Interviewer: The binder covers a surface of strands and flanking loops on a cupin 2 conserved barrel domain-containing protein from Gulosibacter. Here is the target sequence: MGDLGAELAAAAADSGGAIWTLAEDPRDLDANVIRLPAGDRIEPFDGPDLDVLVVVLSGDGVLRTDAEVVTLSEGSAVWLPRCARRGFAAGDRGLAYLTVHRRREPEPLMPRLRER

The starting binder is a nanobody, numbered sequentially along its chain: QVQLVESGGGLVQPGGSLRLSCVDSRSLLKYSYPNWYRQAPGKERELVAALRNGGRTEYADSVKGRFTISRDNAKNTVYLQMRDLKPEDTAVYYCNLEFLDTGARAPWGQGTQVTVSS

This is the structural model for those sequences.
């Protein structure tokens, strides 16, 4: 379990990356809190073959898809369908958001022998 | 568009060492889990090393104890330190980024050739 308010409060203002990750076992869902410092961005990329719920926890910014640019603020909730291209840009206050999606099976390291 | 550039490959004798580098020109490394793959001629691309959340590392059995993955977020660079190289390590090596939020992957770069022979 986690306290996302505490994680957000503890993160340095200029920090970026995952500041919290759901670590329960077993689980059917993966979840992360991603932080972008002010002015930072994630350029658009093709999304995975799974749907993602995005919930903005703090700050402001935009989400860019092929179809639209969505203004993000605290409490914004966005559904990203599988494979959708998306990118994020943080505003002047930075941007922190929760992502939730079904658990991807971990990609196994290659087997030592090929099996049929 | 993410663009990954691998370097540091070359010809080395068995038992030798190389350090591969992978530069992420779009500065996405801190939002990603980096991986190294390799592909020998006529074979499928295989995962060799991975960095995971919390600094955990995972390695293919064939390279465990000999290869070390690491990263430098300030330089947007991922490394693969290879020691005690063997002829079966001969392959083109690729880095890849798996984004933290969804596990989506960056497009493949051109790779860097490692050849282990006398």
């Amino acid at each position: 379990m986690g306290d996302l308010g505490a994680e957000l409060a503890a993160a340095a203002a200029d920090s970026g990356g995952a500041i919290w990750t759901l670590a329960e076992d077993p689980r059917d869902l993966d979840a992360n809190v991603i932080r972008l410092p002010a002015g930072d961005r994630i350029e658009p990329f093709d999304g995975p073959d799974l749907d993602v719920l995005v919930v903005v926890l703090s700050g402001d910014g935009v989400l860019r898809t092929d179809a639209e640019v969505v203004t993000l603020s605290e409490g914004s909730a966005v559904w990203l369908p599988r494979c959708a291209r998306r990118g994020f840009a943080a505003g002047d206050r930075g941007l922190a958001y929760l992502t939730v999606h079904r658990r991807r099976e971990p990609e196994p390291l290659m087997p030592r022998l090929r099996e049929r | 568009q993410v663009q990954l550039v691998e370097s540091g490959g070359g010809l080395v004798q068995p038992g030798g060492s190389l350090r591969l580098s992978c530069v992420d020109s779009r500065s996405l490394l801190k939002y990603s889990y980096p991986n190294w793959y390799r592909q020998a001629p006529g074979k499928e691309r295989e995962l060799v090393a991975a960095l995971r959340n919390g600094g955990r590392t995972e390695y293919a059995d064939s390279v465990k104890g000999r290869f070390t993955i690491s990263r430098d977020n300030a330089k947007n660079t991922v490394y693969l330190q290879m020691r005690d190289l063997k002829p079966e390590d001969t392959a083109v090596y690729y880095c890849n980024l798996e984004f933290l939020d969804t596990g989506a992957r960056a497009p493949w770069g051109q790779g860097t050739q490692v050849t282990v022979s006398s």

How does it sit on that surface?

Designer: Its CDR1 lies by the target's Ile34, Leu36 and Asp40, and CDR2 by Thr21, while CDR3 runs past the target's Asn32 and Phe45 toward Arg104. Every structure and outcome here is a model's prediction, with nothing measured.

Interviewer: In CDR3, Ala104 rests against the target's Pro48. Does tyrosine in place of Ala104 improve binding over the start?

Designer: No, predicted binding is on a par. The tyrosine reaches the target's Phe45 as well as Pro48, and binder Thr102 meets the target's His101, but the added contact brings no clear benefit.

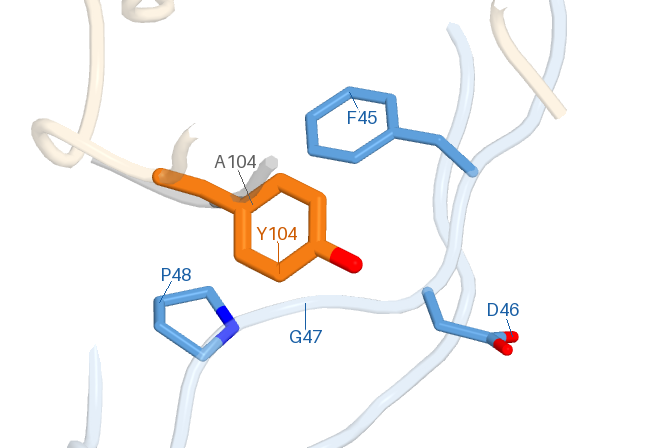
Tyrosine in place of Ala104 near the target's Phe45 and Pro48, with the old side chain gray, the new one orange and target residues blue. Only one of the repeated predictions is pictured each time, with dashes for its possible hydrogen bonds; some don't hold up in repeat predictions, and the text doesn't count them.

Interviewer: Phe99, also in CDR3, leans on the target's Phe45. Which way, if any, does alanine in place of Phe99 move binding?

Designer: In the model, it stays put. Alanine still touches Phe45, so the aromatic ring seems dispensable.

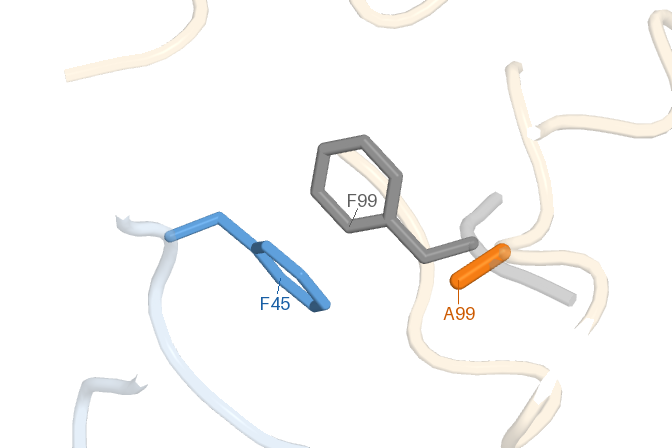
Alanine in place of Phe99, with the target's Phe45.

Interviewer: Tyr31 in CDR1 contacts the target's Gly17, Ile34, Leu36 and Ile42 and hydrogen-bonds to Asp40. Binder Thr102 touches the target's Pro48 and Val52. What do you expect from aspartate in place of Tyr31 plus arginine in place of Thr102?

Designer: Probably diminished binding. The variant cannot be placed reliably on the target. Both mutations bring charge to largely nonpolar contacts, and either could be responsible.

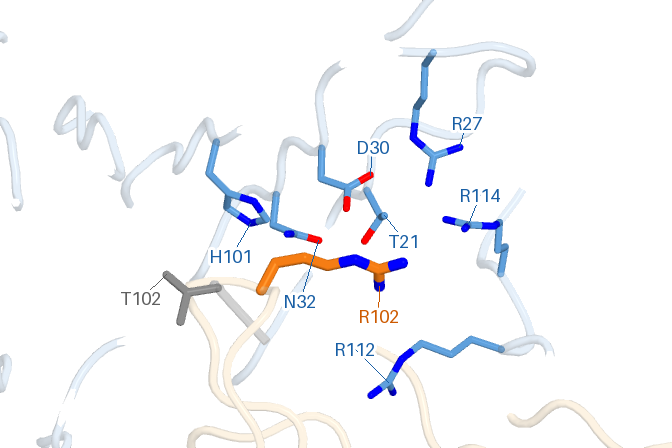
Arginine in place of Thr102, with target residues including Asp30, Asn32 and His101.

Interviewer: Binder Lys30 forms a salt bridge with the target's Asp40, and the backbone of binder Gly103 hydrogen-bonds to the target's Arg104. Would isoleucine in place of Lys30, with glutamine in place of Gly103, help or hurt?

Designer: Hurt, the model says, and the binding geometry is again uncertain. Isoleucine cannot form a salt bridge, which may matter, but this variant doesn't separate the two mutations.

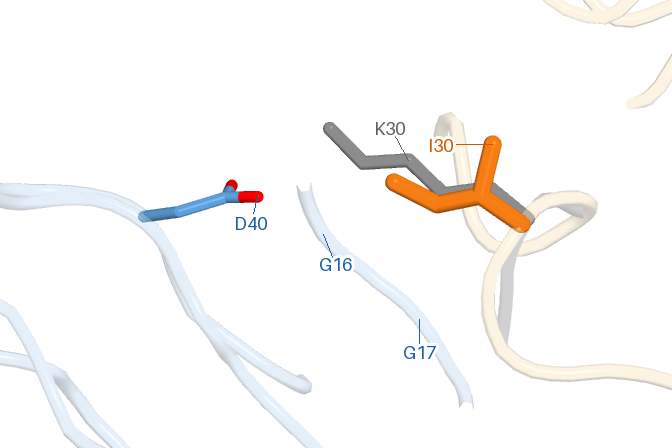
Isoleucine in place of Lys30, with the target's Gly16, Gly17 and Asp40.

Interviewer: Staying with that backbone bond to the target's Arg104, does lysine in place of Gly103 improve binding?

Designer: No, computed binding is about the same. The bond survives, as it needs no particular side chain. Room for lysine here casts more suspicion on losing Lys30 in the previous variant, without settling it.

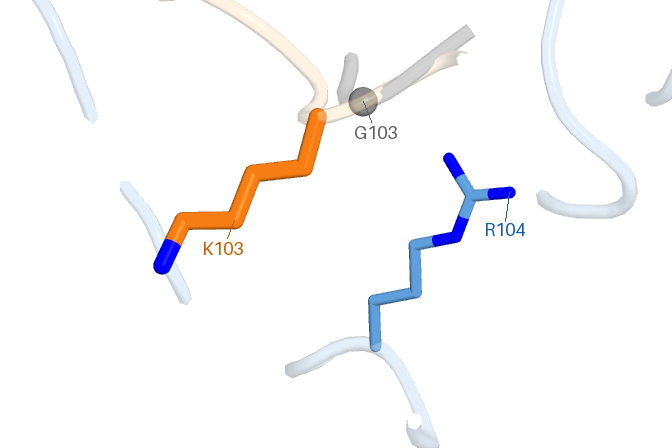
Lysine in place of Gly103, with the target's Arg104.

Interviewer: Leu100 in CDR3 lies against the target's Gly17, Ala18 and Ile34, with a backbone hydrogen bond to Asn32. Where does glutamine in place of Leu100 take binding?

Designer: Sharply upward in the prediction, making this the best design so far. Glutamine gives up Ile34, keeps the other contacts and hydrogen-bonds to the backbone of Ala18. Binder Asp101 gains a backbone bond to the target's Asn32, and binder Thr102 meets the target's His101. The amide probably satisfies a backbone group that leucine can only cover, helping to seat the loop.

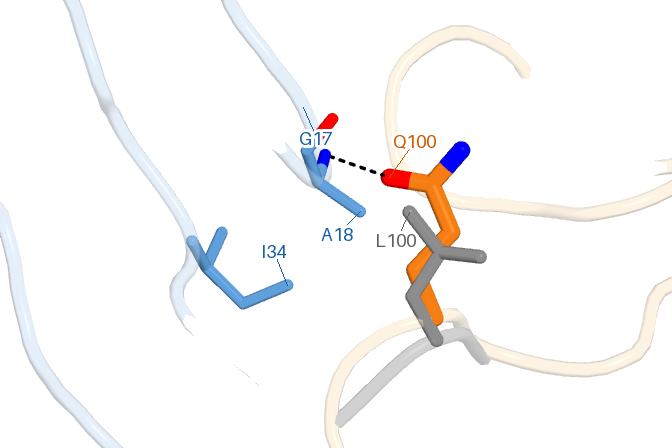
Glutamine in place of Leu100, with the target's Gly17, Ala18 and Ile34.

Interviewer: We carry Gln100 forward. Tyr33 in CDR1 only grazes the target's Ala18 and Thr21. What is expected of leucine in place of Tyr33?

Designer: Probably weaker binding. Leucine makes no lasting target contact, and binder Ala104 loses the target's Pro48. The tyrosine may support the binder's loops, since its light contacts hardly explain the decline.

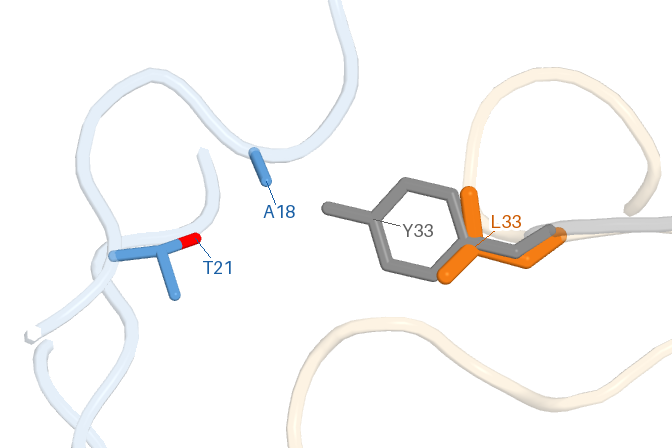
Leucine in place of Tyr33, with the target's Ala18 and Thr21.

Interviewer: Asn53 in CDR2 just brushes the target's Thr21. Would arginine in place of Asn53 help or hurt?

Designer: Neither, really, by the prediction. Arginine extends along the target from Ala18 to Thr21 but only skims it, apparently too loosely to matter.

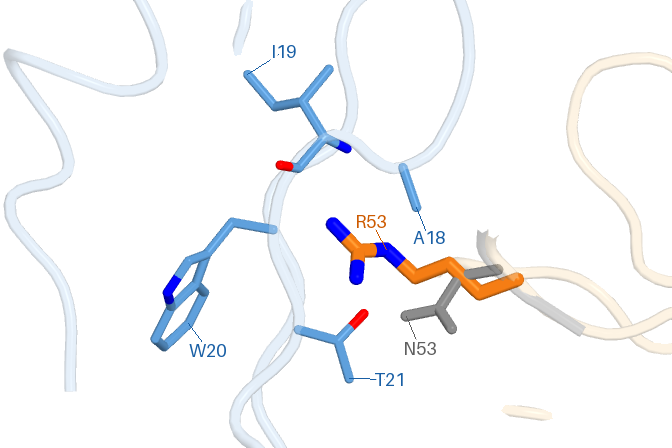
Arginine in place of Asn53, with the target's Ala18, Ile19, Trp20 and Thr21.

Interviewer: Back to Phe99 and its contact with the target's Phe45. Does methionine in place of Phe99 improve on the best design so far?

Designer: Yes, predicted binding improves, and we keep the mutation. Methionine holds the Phe45 contact, binder Leu28 gains the target's Glu43, and binder Ala104 gains Phe45 and Gly47. A flexible nonpolar chain may let its neighbours settle while filling space that alanine leaves empty.

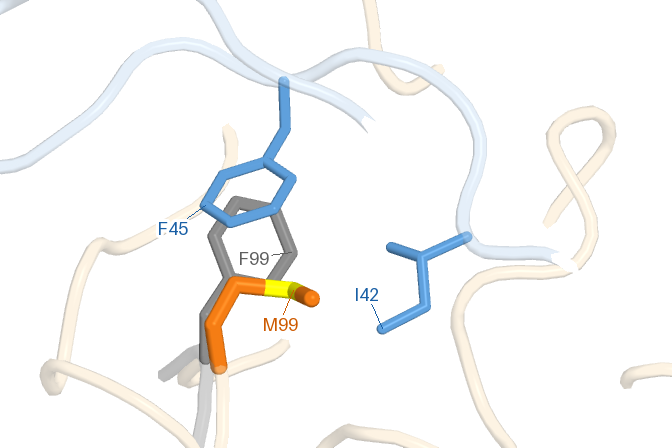
Methionine in place of Phe99, with the target's Ile42 and Phe45.

Interviewer: Leu28 in CDR1 now touches the target's Ile42 and Glu43. In which direction does valine in place of Leu28 move binding?

Designer: In neither; the computed result holds steady. Valine retains only Glu43, while binder Asp101 picks up the target's Tyr97. The Ile42 contact looks expendable.

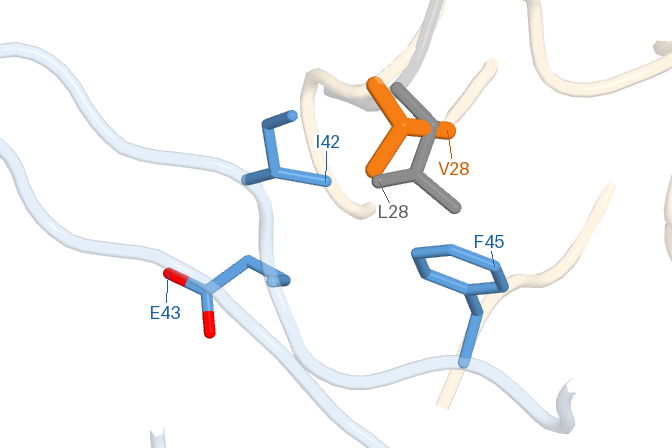
Valine in place of Leu28, with the target's Ile42, Glu43 and Phe45.

Interviewer: And the expected outcome of glycine in place of Leu28, removing the side chain that meets those two residues?

Designer: Probably unchanged binding. Glycine has no persistent target contact, and binder Asp101 again meets the target's Tyr97. Position 28 seems to contribute little.

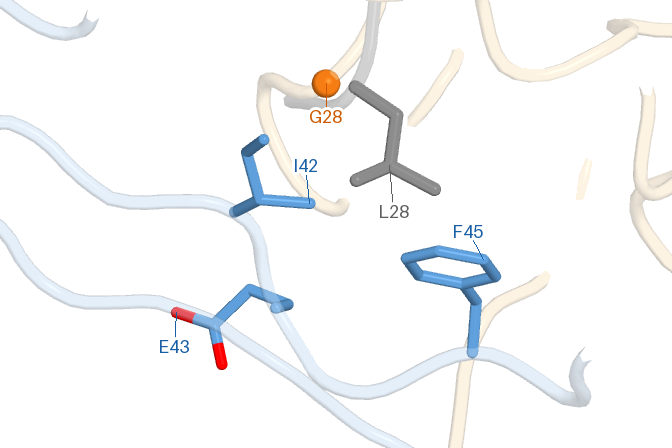
Glycine in place of Leu28, with the target's Ile42, Glu43 and Phe45.

Interviewer: Would isoleucine in place of Leu28 help or hurt at that same spot?

Designer: Neither, in the model. It lightly touches the target's Ile42 and Glu43, and the same Tyr97 contact appears, again with no clear gain. Leucine stays.

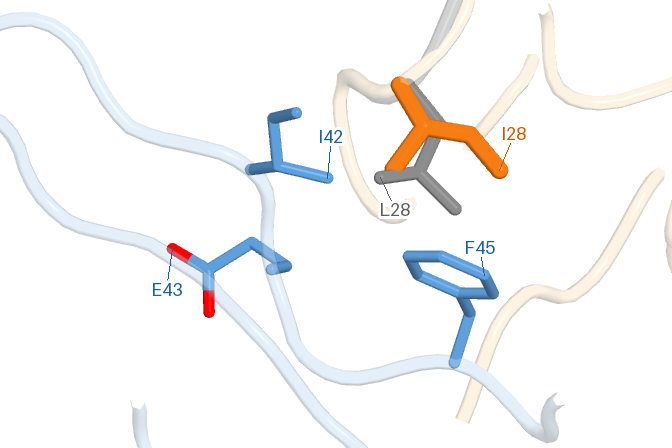
Isoleucine in place of Leu28, with the target's Ile42, Glu43 and Phe45.

Interviewer: In the best design so far, Leu28 meets the target's Ile42 and Glu43, and Asn53 hydrogen-bonds to its Thr21. Does isoleucine in place of Leu28, together with phenylalanine in place of Asn53, improve binding?

Designer: Yes, modelled binding improves, and both carry forward. Ile28 merely grazes the target's Glu43, and binder Asp101 gains Tyr97, while Phe53 lies against the target's Ala18, Ile19, Trp20 and Thr21. Because isoleucine alone makes no difference, phenylalanine likely deserves the credit. Its flat ring appears to cover this stretch more snugly than asparagine or arginine.

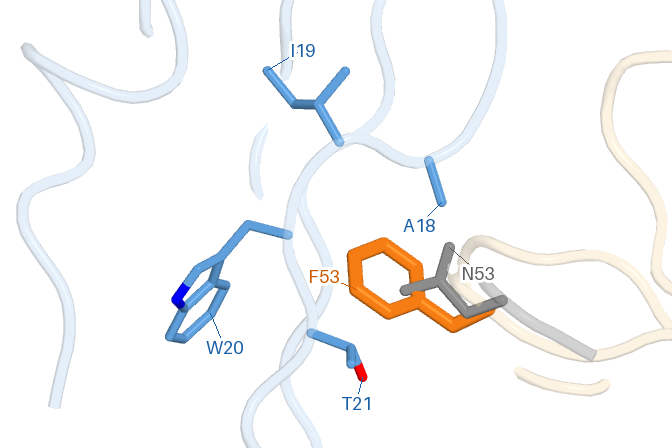
Phenylalanine in place of Asn53, with the target's Ala18, Ile19, Trp20 and Thr21.

Interviewer: Arg56 in CDR2 has no stable contact with the target. Which way does lysine in place of Arg56 move binding?

Designer: The prediction stays level. Lysine keeps the charge and likewise finds no regular partner, so we retain arginine.

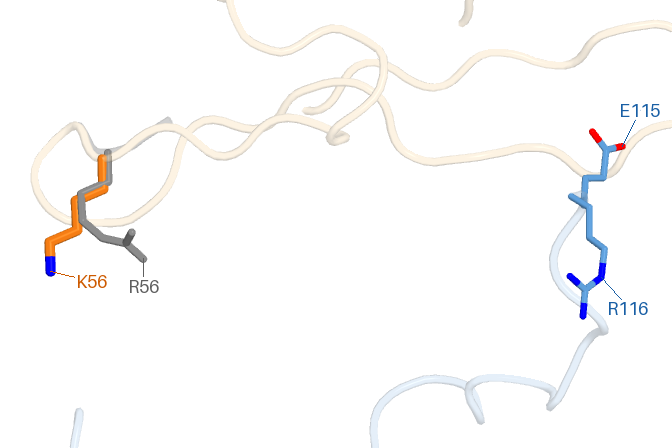
Lysine in place of Arg56, with the target's Glu115 and Arg116.

Interviewer: Phe53 covers the target's Ala18 through Thr21, and Met99 touches its Phe45. What do you expect from asparagine in place of Phe53 plus phenylalanine in place of Met99?

Designer: Probably reduced binding. Asn53 only brushes the target's Thr21. Phe99 still meets Phe45, but binder Ala104 loses that residue and binder Asp101 loses the target's Tyr97. This fits the earlier gains, though each reversal's share is unknown.

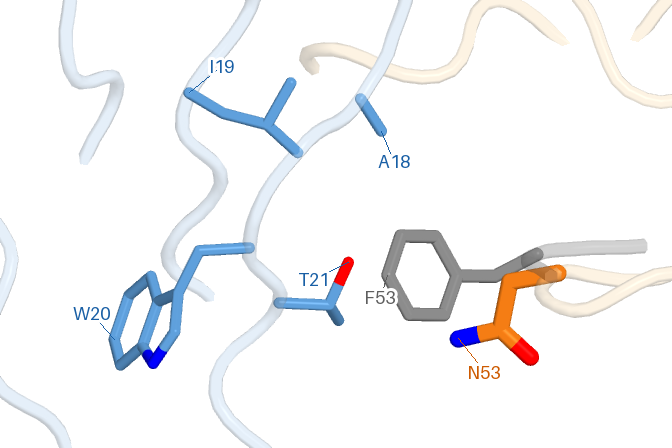
Asparagine in place of Phe53, with the target's Ala18, Ile19, Trp20 and Thr21.

Interviewer: Tyr31 now nestles among the target's Gly16, Gly17, Ile34, Leu36 and Ile42, and hydrogen-bonds to Asp40. Would arginine in place of Tyr31 help or hurt?

Designer: It is predicted to hurt badly. Arginine forms a salt bridge with Asp40 but otherwise keeps only Leu36. Binder Lys30 loses its own bridge to Asp40, and binder Asp101 loses the target's Asn32 and Tyr97. Arginine seems to displace an existing charge pair while leaving a nonpolar pocket poorly filled.

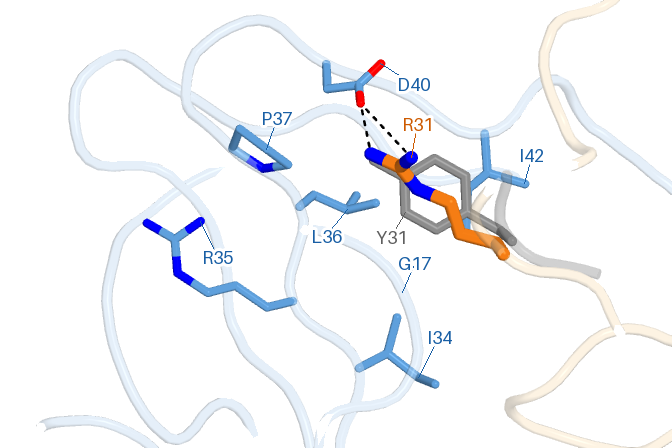
Arginine in place of Tyr31, with target residues including Ile34, Leu36, Asp40 and Ile42.

Interviewer: Binder Asp101 makes backbone hydrogen bonds to the target's Asn32 and Thr99, hydrogen-bonds to Tyr97 and touches Ile34. Does proline in place of Asp101 improve binding?

Designer: No, predicted binding falls steeply, and the binder shifts on the target. Proline keeps only the bond to Asn32. Binder Gln100 loses its bond to that residue, and binder Lys30 loses the target's Gly16. Proline lacks both a backbone NH and a polar side chain, and it constrains the loop, all of which may disrupt pairing with these strands.

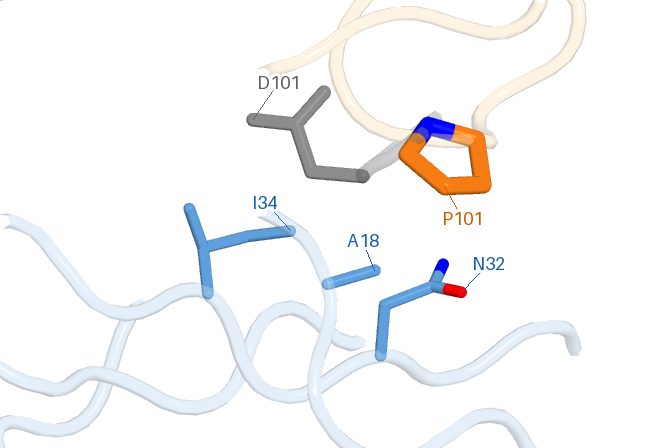
Proline in place of Asp101, with the old binder overlaid on the new pose and the target's Ala18, Asn32 and Ile34.

Interviewer: Gln100 hydrogen-bonds to the backbone of the target's Ala18, and through its own backbone to Asn32. Where does isoleucine in place of Gln100 take binding?

Designer: Downward, in the model. Isoleucine touches the target's Ala18, Asn32 and Ile34 and keeps the Asn32 bond, but loses the one to Ala18. Binder Asp101 trades its backbone bond to the target's Asn32 for one to His101, while binder Lys30 and Thr102 lose contact with the target's Gly16 and His101, respectively. As with leucine, nonpolar contact seems a poor substitute for the amide.

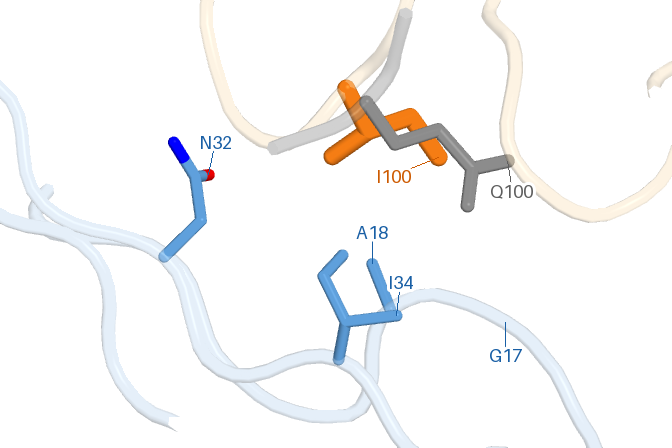
Isoleucine in place of Gln100, with the target's Gly17, Ala18, Asn32 and Ile34.

Interviewer: Which design is best overall?

Designer: The one carrying Ile28, Phe53, Met99 and Gln100. It is predicted to bind far better than the start, with a confidently modelled interface. Its sequence is: QVQLVESGGGLVQPGGSLRLSCVDSRSILKYSYPNWYRQAPGKERELVAALRFGGRTEYADSVKGRFTISRDNAKNTVYLQMRDLKPEDTAVYYCNLEMQDTGARAPWGQGTQVTVSS

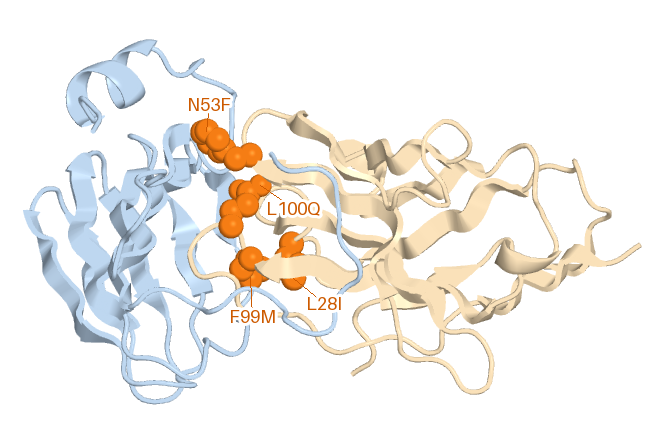
The final complex, with the target pale blue, the binder pale orange and side chains that differ from the start as orange spheres.

Interviewer: What does this target want from a binder?

Designer: In CDR3, the predictions favor glutamine at 100 to bond with the target's Ala18 backbone, aspartate at 101 along its strands, and flexible methionine at 99 against its Phe45. In CDR2, they favor phenylalanine at 53 over the target's Ala18 to Thr21. In CDR1, they favor tyrosine at 31 in the pocket by the target's Ile34, Leu36 and Ile42, tyrosine at 33 and, less certainly, lysine at 30 opposite Asp40. Binder positions 28, 56, 103 and 104 tolerate the single mutations tried.

The predictions argue against proline at binder position 101, arginine at 31, leucine at 33, and leucine or isoleucine at 100. They favor side chains that match the local chemistry, since extra contact or a new salt bridge alone does not ensure better predicted binding.